Scientist: How does a binder grip a site where acidic side chains sit among hydrophobic ones on a helix, with a tryptophan in a loop nearby? The target is a YgiT-type zinc finger protein from Cytophagales, and the binder is a nanobody.

Target sequence: MSTCSSGKRSYNNDAIAVEALIEAHVQFDYGKRSGPVAVYQCDECGQFHLTSRGSMNPKLEQYLRDGTMEKLRNASRWSAKWK

Starting nanobody: QVQLVESGGGPVEAGGSLRLSCAASGRTSRILSLAWFRQAPGKEREFLSVLSRLINEISIADSVKGRFTMSRDPAKITVYLQMNGLKPEDTAVYYCAARVKFTLISSERPEVYNDWGQGTQVTVSS

Modelled complex:
Amino acid sequence: MSTCSSGKRSYNNDAIAVEALIEAHVQFDYGKRSGPVAVYQCDECGQFHLTSRGSMNPKLEQYLRDGTMEKLRNASRWSAKWK
Amino acid sequence: QVQLVESGGGPVEAGGSLRLSCAASGRTSRILSLAWFRQAPGKEREFLSVLSRLINEISIADSVKGRFTMSRDPAKITVYLQMNGLKPEDTAVYYCAARVKFTLISSERPEVYNDWGQGTQVTVSS
């Protein structure tokens, strides 16, 4: 088990961390509460973590704005179209 | 349940190239991610790349970035692994894997993948 001294879950690269960020919002609707909004690369461990601070990640913002997040939440077994 | 079939492996000289294919069938509409892993004899499975349907992005492992690229067929549930500049240490069985569940666990971890192909052998000679 690899952990950062921060105690946060670690992701080896940006895209995988962004996937986890989106998954967090699919699994829990934060509404107006503070939830993870972005990904950053940690200066201590070099891996990526989720954070509730800073500017919202563009992919997350897009999904919240265009209704994609709601579709993902409303169909926990949602079928992705192959594109 | 997703069935996965890898193809395109075989012998190749060092410096050469191969293109692997992974065709998915069954309950493919539930696939969140398709990934490539490899396993050399006596070693654990090594993550190579993943296509995430959730965020519509591809991630490549640092160890092969610049030599390997992943792509998808726009018309069918098929992903490819283009391998260039092959080295003897790339010799392994290459696997395709599918993930269908949300986990918050890194997609680089083999345990998040629900279905695996039987693998295709790549052998790089010097």

Colleague: It has to cover the nonpolar surface while supplying partners for any carboxylates it shields from water. All structures and binding outcomes here are computed predictions, not measurements. Numbering runs sequentially along each chain, without an antibody scheme.

At the start, binder S33, S52 and S107 hydrogen-bond to target E19, and binder R99 forms salt bridges with target E19 and E23. Binder L34, L51, R53 and several framework residues surround target W82.

Scientist: What do R30Y, S52A and S59T do together?

Colleague: The mutant is predicted to bind more weakly than the starting design, which remains the running best. In CDR2, alanine removes the hydroxyl that bonds to target E19, while threonine adds a branch where serine bonds to target N13 and touches target I16. R30 in CDR1 has no steady contact to lose. The mutant has no reliable pose, so the cause stays open.

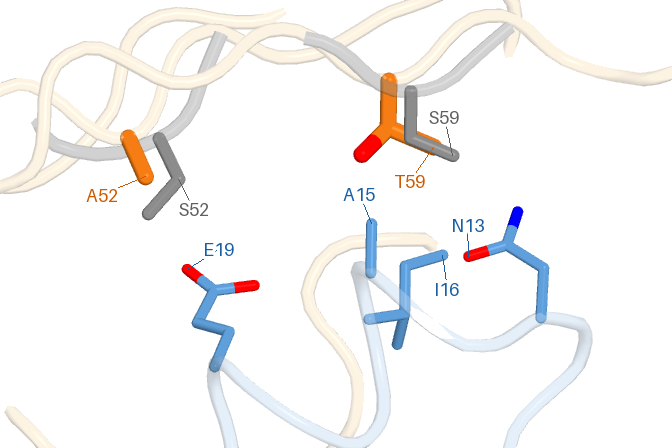
Binder edits S59T and S52A beside target N13, A15, I16 and E19, with old side chains gray, new ones orange and target residues blue. Dashes in these pictures mark polar contacts in a single prediction; the discussion ignores those that don't recur across predictions.

Scientist: How about S29M and L34F in CDR1?

Colleague: Predicted binding is essentially unchanged, and neither edit is kept. Methionine still rests on target S79, though the backbone bond to target A80 goes. Phenylalanine meets target W82 as leucine does, suggesting room for a larger hydrophobic group. Binder L104 also gains a backbone bond to target R9.

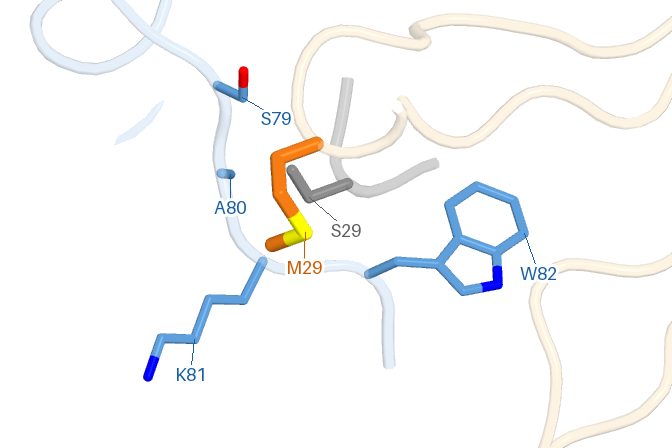
Binder edit S29M with target S79, A80, K81 and W82.

Scientist: And R99G with I105L in CDR3?

Colleague: Predicted affinity is far lower than the running best's. Glycine cannot replace arginine's salt bridges to target E19 and E23, whereas binder I105 only grazes target R9. Losing the positive charge is the likelier cause, but the edits come together and the mutant's placement is uncertain.

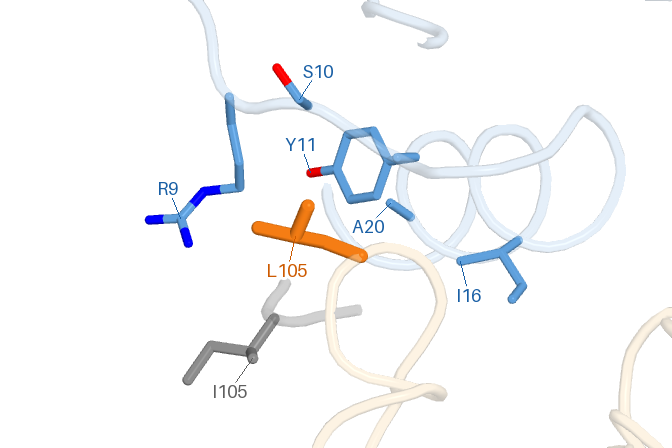
Binder edit I105L, laid onto the earlier design's pose, near target R9, S10, Y11, I16 and A20.

Scientist: What happens with S29T, I31K and S107G?

Colleague: Predicted binding is sharply reduced. In the running best, binder S29 contacts target S79 and A80, binder I31 brushes that same alanine, and binder S107 bonds to target E19. Glycine removes a hydroxyl and may loosen CDR3, while lysine adds charge to CDR1. Without a dependable pose, either explanation is conjecture.

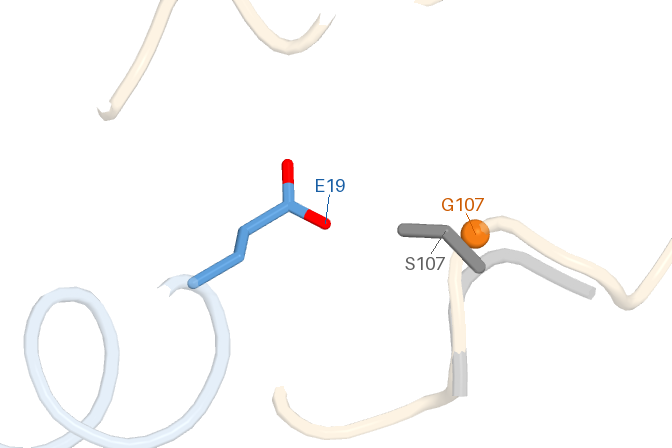
Binder edit S107G beside target E19.

Scientist: What about S59Y and E108L?

Colleague: Predicted affinity stays about level, so the running best stands. Tyrosine keeps the hydrogen bond to target N13 and leans on it instead of target I16. In CDR3, leucine gives up glutamate's bond to target N12 but still lies against target N12 and I16, so packing may be enough there.

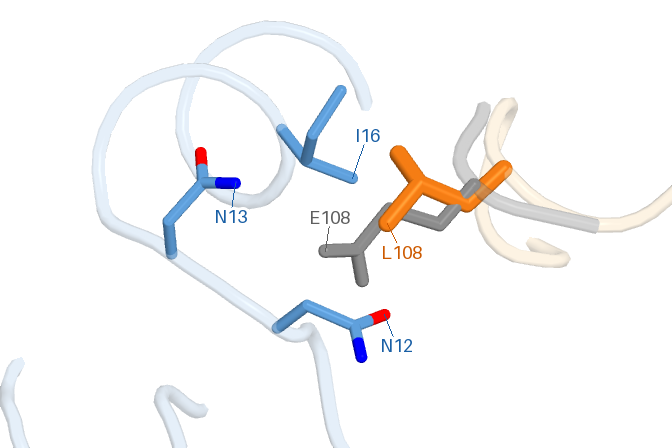
Binder edit E108L with target N12, N13 and I16.

Scientist: How does S33N with S107A fare?

Colleague: It is predicted to bind about as tightly as the running best and is not carried forward. Asparagine preserves the bond from binder position 33 to target E19, while alanine at 107 loses its own and only skims the target. That carboxylate apparently does not need every serine.

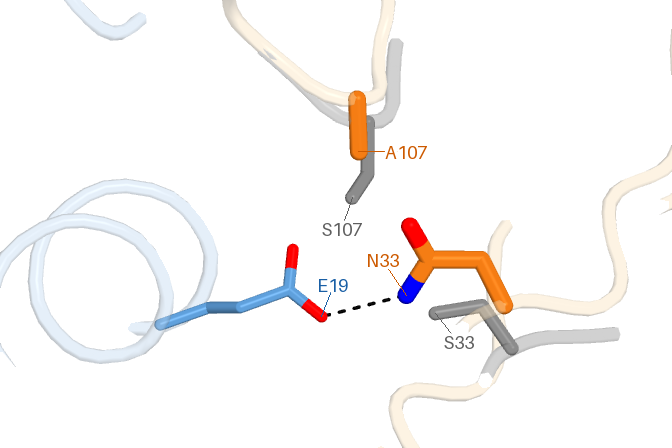
Binder edits S107A and S33N around target E19.

Scientist: And S106M with E108N?

Colleague: This mutant is predicted to bind more weakly. Binder S106 sits against target Y11, and binder E108 against target N12 and I16. Methionine may crowd the tyrosine, or the shorter asparagine may cover less surface, but the new contacts cannot be modelled with confidence.

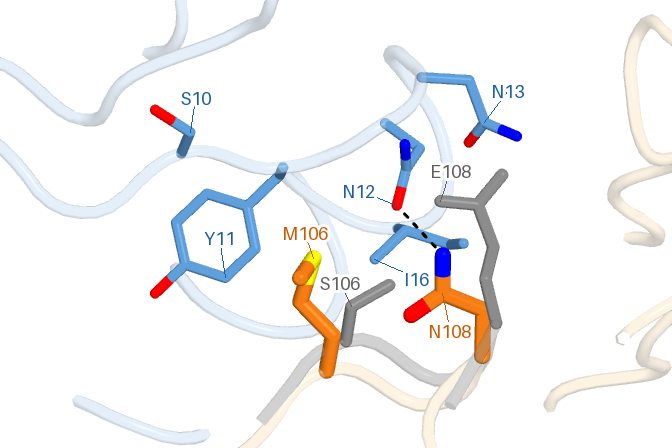
Binder edits E108N and S106M near target S10, Y11, N12, N13 and I16.

Scientist: What comes of S52I and R53S in CDR2?

Colleague: There is little change in predicted binding, so the starting design is still the running best. Isoleucine trades the hydrogen bond to target E19 for packing against target A15, I16 and E19. Serine loses arginine's bonds to the backbone of target A80 and K81, along with its contact with target W82. The gain and the loss may offset each other.

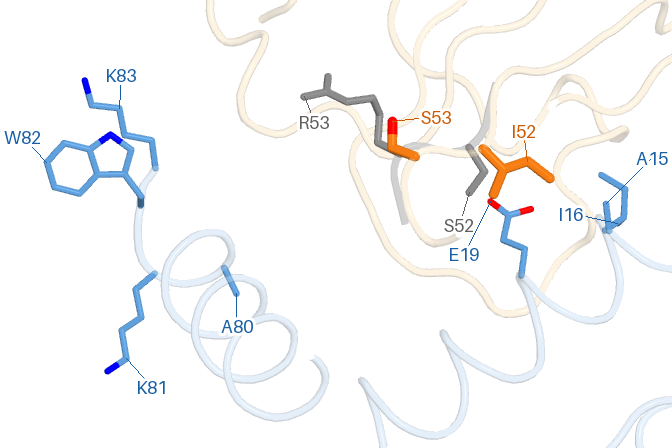
Binder edits S52I and R53S with target A15, I16, E19 and A80 through K83.

Scientist: What about S29G and R53L?

Colleague: Predicted binding is improved, and this mutant becomes the running best. Glycine leaves target S79 but retains the backbone bond to target A80. Leucine lacks arginine's hydrogen bonds yet still covers target A80 and W82, a nonpolar surface that may prefer an uncharged partner. Elsewhere, binder E57 reaches target A15 and binder R72 bonds to the backbone of target W82. Neither edit can take the credit alone.

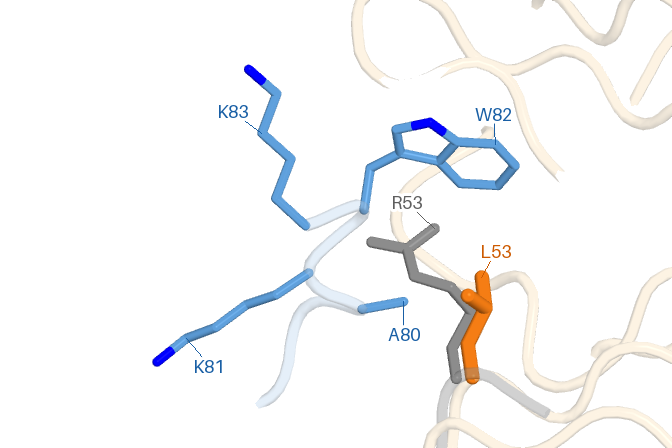
Binder edit R53L beside target A80, K81, W82 and K83.

Scientist: How do S33A, S52M and S107R compare with that?

Colleague: Predicted affinity is lower, so they are dropped. Arginine forms salt bridges with target E19 and E23, methionine lies across target A15, I16 and E19, and alanine makes no lasting contact. However, the serine hydrogen bonds to target E19 all disappear, as does binder G29's bond to target A80. Added charge and bulk seem a poor substitute for that set of small donors.

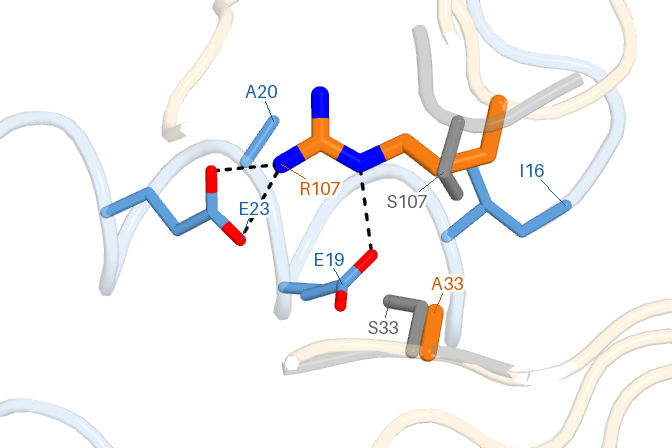
Binder edits S107R and S33A with target I16, E19, A20 and E23.

Scientist: And I31T with L104G?

Colleague: The mutant is predicted to bind more tightly, and both edits join the running best. In CDR1, threonine settles against target W82, whereas isoleucine only brushes target A80. Binder T28 also engages the tryptophan as binder L51 and R72 let go of it, and binder R30 bonds to the backbone of target A75.

In CDR3, glycine gives up leucine's packing on target R9 and A24, but its backbone bonds to target R9 and E23 as well as Y11. Removing the side chain may let the main chain fit closer, though either loop could account for the gain.

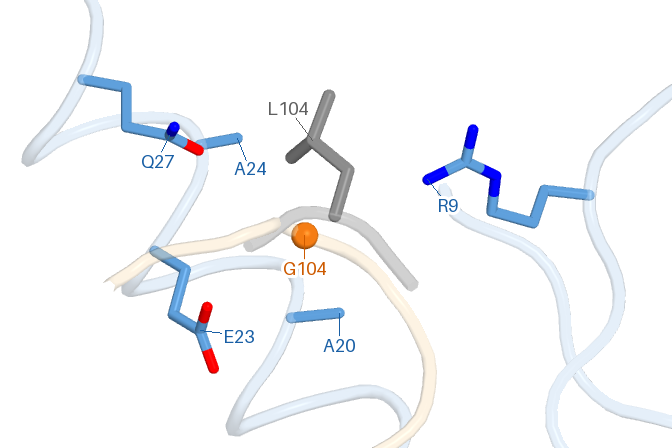
Binder edit L104G among target R9, A20, E23, A24 and Q27.

Scientist: What do S59Y, S106F and S107Y do?

Colleague: They greatly reduce predicted binding, and no trustworthy pose emerges. The serines contact target N13, Y11 and E19, respectively. S59Y is tolerated alongside E108L, so suspicion falls on the adjacent CDR3 rings, which may not fit where the serines do.

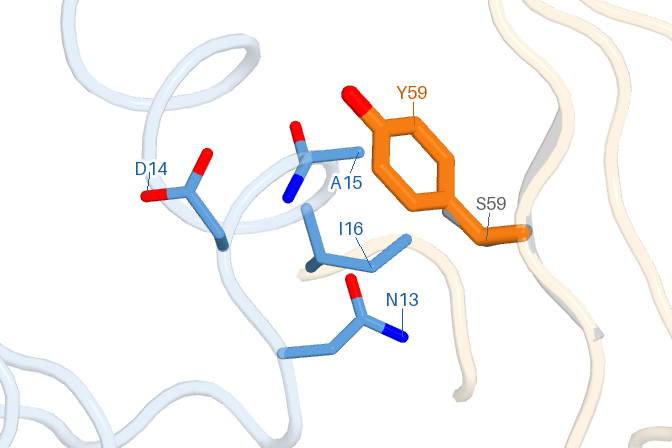
Binder edit S59Y, laid onto the earlier design's pose, beside target N13, D14, A15 and I16.

Scientist: How about R30G and S59G?

Colleague: Predicted affinity is lower than the running best's. Binder position 30 loses its hold on target A75, and position 59 loses its side-chain bond to target N13 and its contact with target I16. The backbone of binder I60 picks up target N13, but binder T28 and T31 come away from target W82. One reading is that a more flexible CDR1 holds the tryptophan less well.

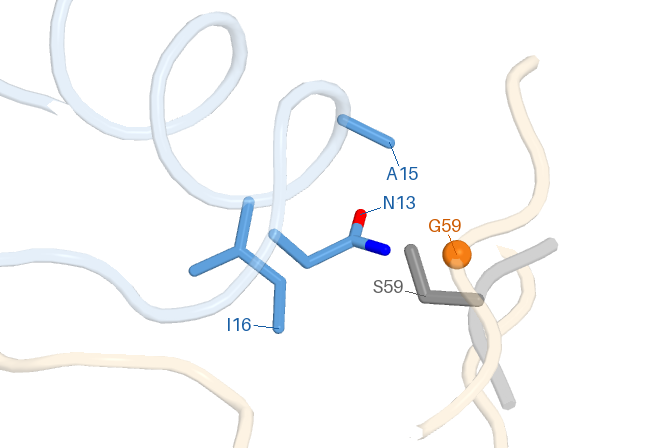
Binder edit S59G near target N13, A15 and I16.

Scientist: What happens with V50I, E57R and V112A?

Colleague: Predicted affinity is higher, making this the running best. In CDR2, isoleucine's extra carbon turns a glancing touch on target I16 into packing. Arginine keeps glutamate's contact with target A15 and adds a salt bridge to target D14, replacing a like charge with an opposite one. Position 112 in CDR3 has no steady contact before or after. The CDR2 edits are the plausible contributors, though neither is isolated.

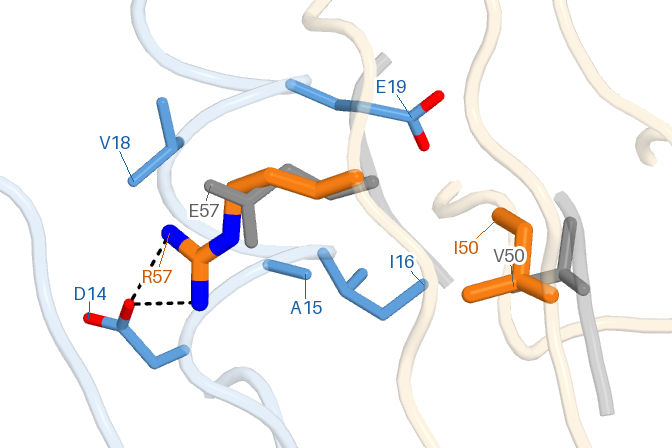
Binder edits E57R and V50I with target D14, A15, I16, V18 and E19.

Scientist: And L32P, I105P and S106L?

Colleague: This mutant is predicted to bind far more weakly, with no convincing placement on the target. In the running best, binder L32 rests on target W78, binder I105 grazes target R9, and binder S106 meets target Y11. Prolines restrict the backbone and remove its amide hydrogen, so they may distort both loops, and leucine may be too large at 106.

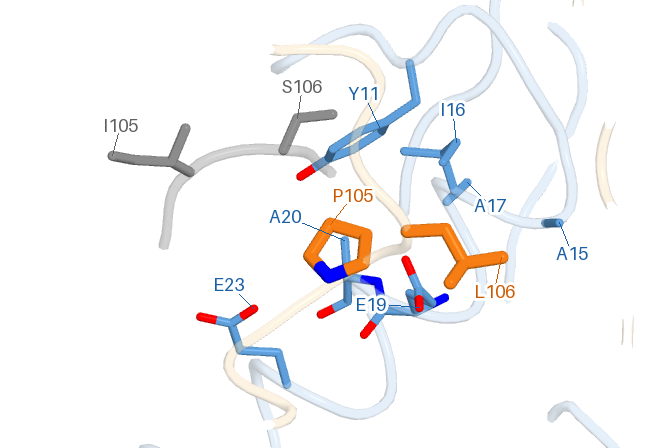
Binder edits I105P and S106L, laid onto the earlier design's pose, near target Y11, I16, E19, A20 and E23.

Scientist: What about R30S and S106A?

Colleague: Predicted binding is roughly unchanged, and neither is adopted. Alanine still touches target Y11, suggesting that small size matters more at 106 than the hydroxyl. Serine at 30 loses arginine's contacts with target A75 and S76 and scarcely reaches target W78, so that arginine appears dispensable here.

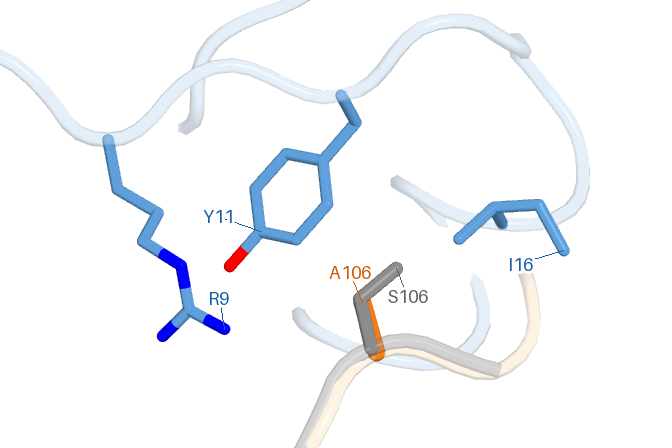
Binder edit S106A with target R9, Y11 and I16.

Scientist: Which design is best overall?

Colleague: The one carrying S29G, I31T, V50I, R53L, E57R, L104G and V112A. It is predicted to bind far more tightly than the start, with a confidently modelled interface.

Final nanobody: QVQLVESGGGPVEAGGSLRLSCAASGRTGRTLSLAWFRQAPGKEREFLSILSLLINRISIADSVKGRFTMSRDPAKITVYLQMNGLKPEDTAVYYCAARVKFTGISSERPEAYNDWGQGTQVTVSS

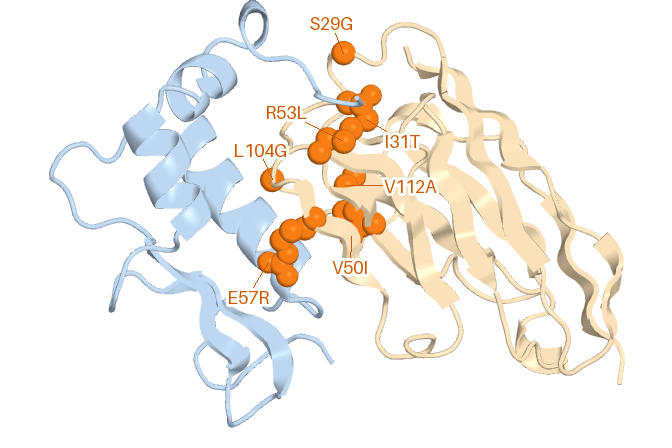
The whole final complex, with the target pale blue, the binder pale orange and side chains that differ from the start as orange spheres.

Scientist: So what does this target want from a binder?

Colleague: The predictions favor positive charge facing its acids: binder R99 for target E19 and E23, and binder R57 for target D14. Small donors at binder 33, 52 and 107 suit target E19, though not all are needed at once. Nonpolar packing comes from binder T28, T31, L34, L53 and I77 around target W82, binder I50 on target I16, and binder L54, I55 and F102 along the helices.

They also favor glycine at binder 29 and 104, where the backbone makes the bonds, a small residue at 106, and a side chain at 59 that can hydrogen-bond to target N13. They weigh against removing binder R99, stripping all the serines from around target E19, adding bulk at binder 106 or 107, putting glycine at both 30 and 59, and placing prolines at 32 and 105. Because every mutant combines edits, each of these preferences remains an inference.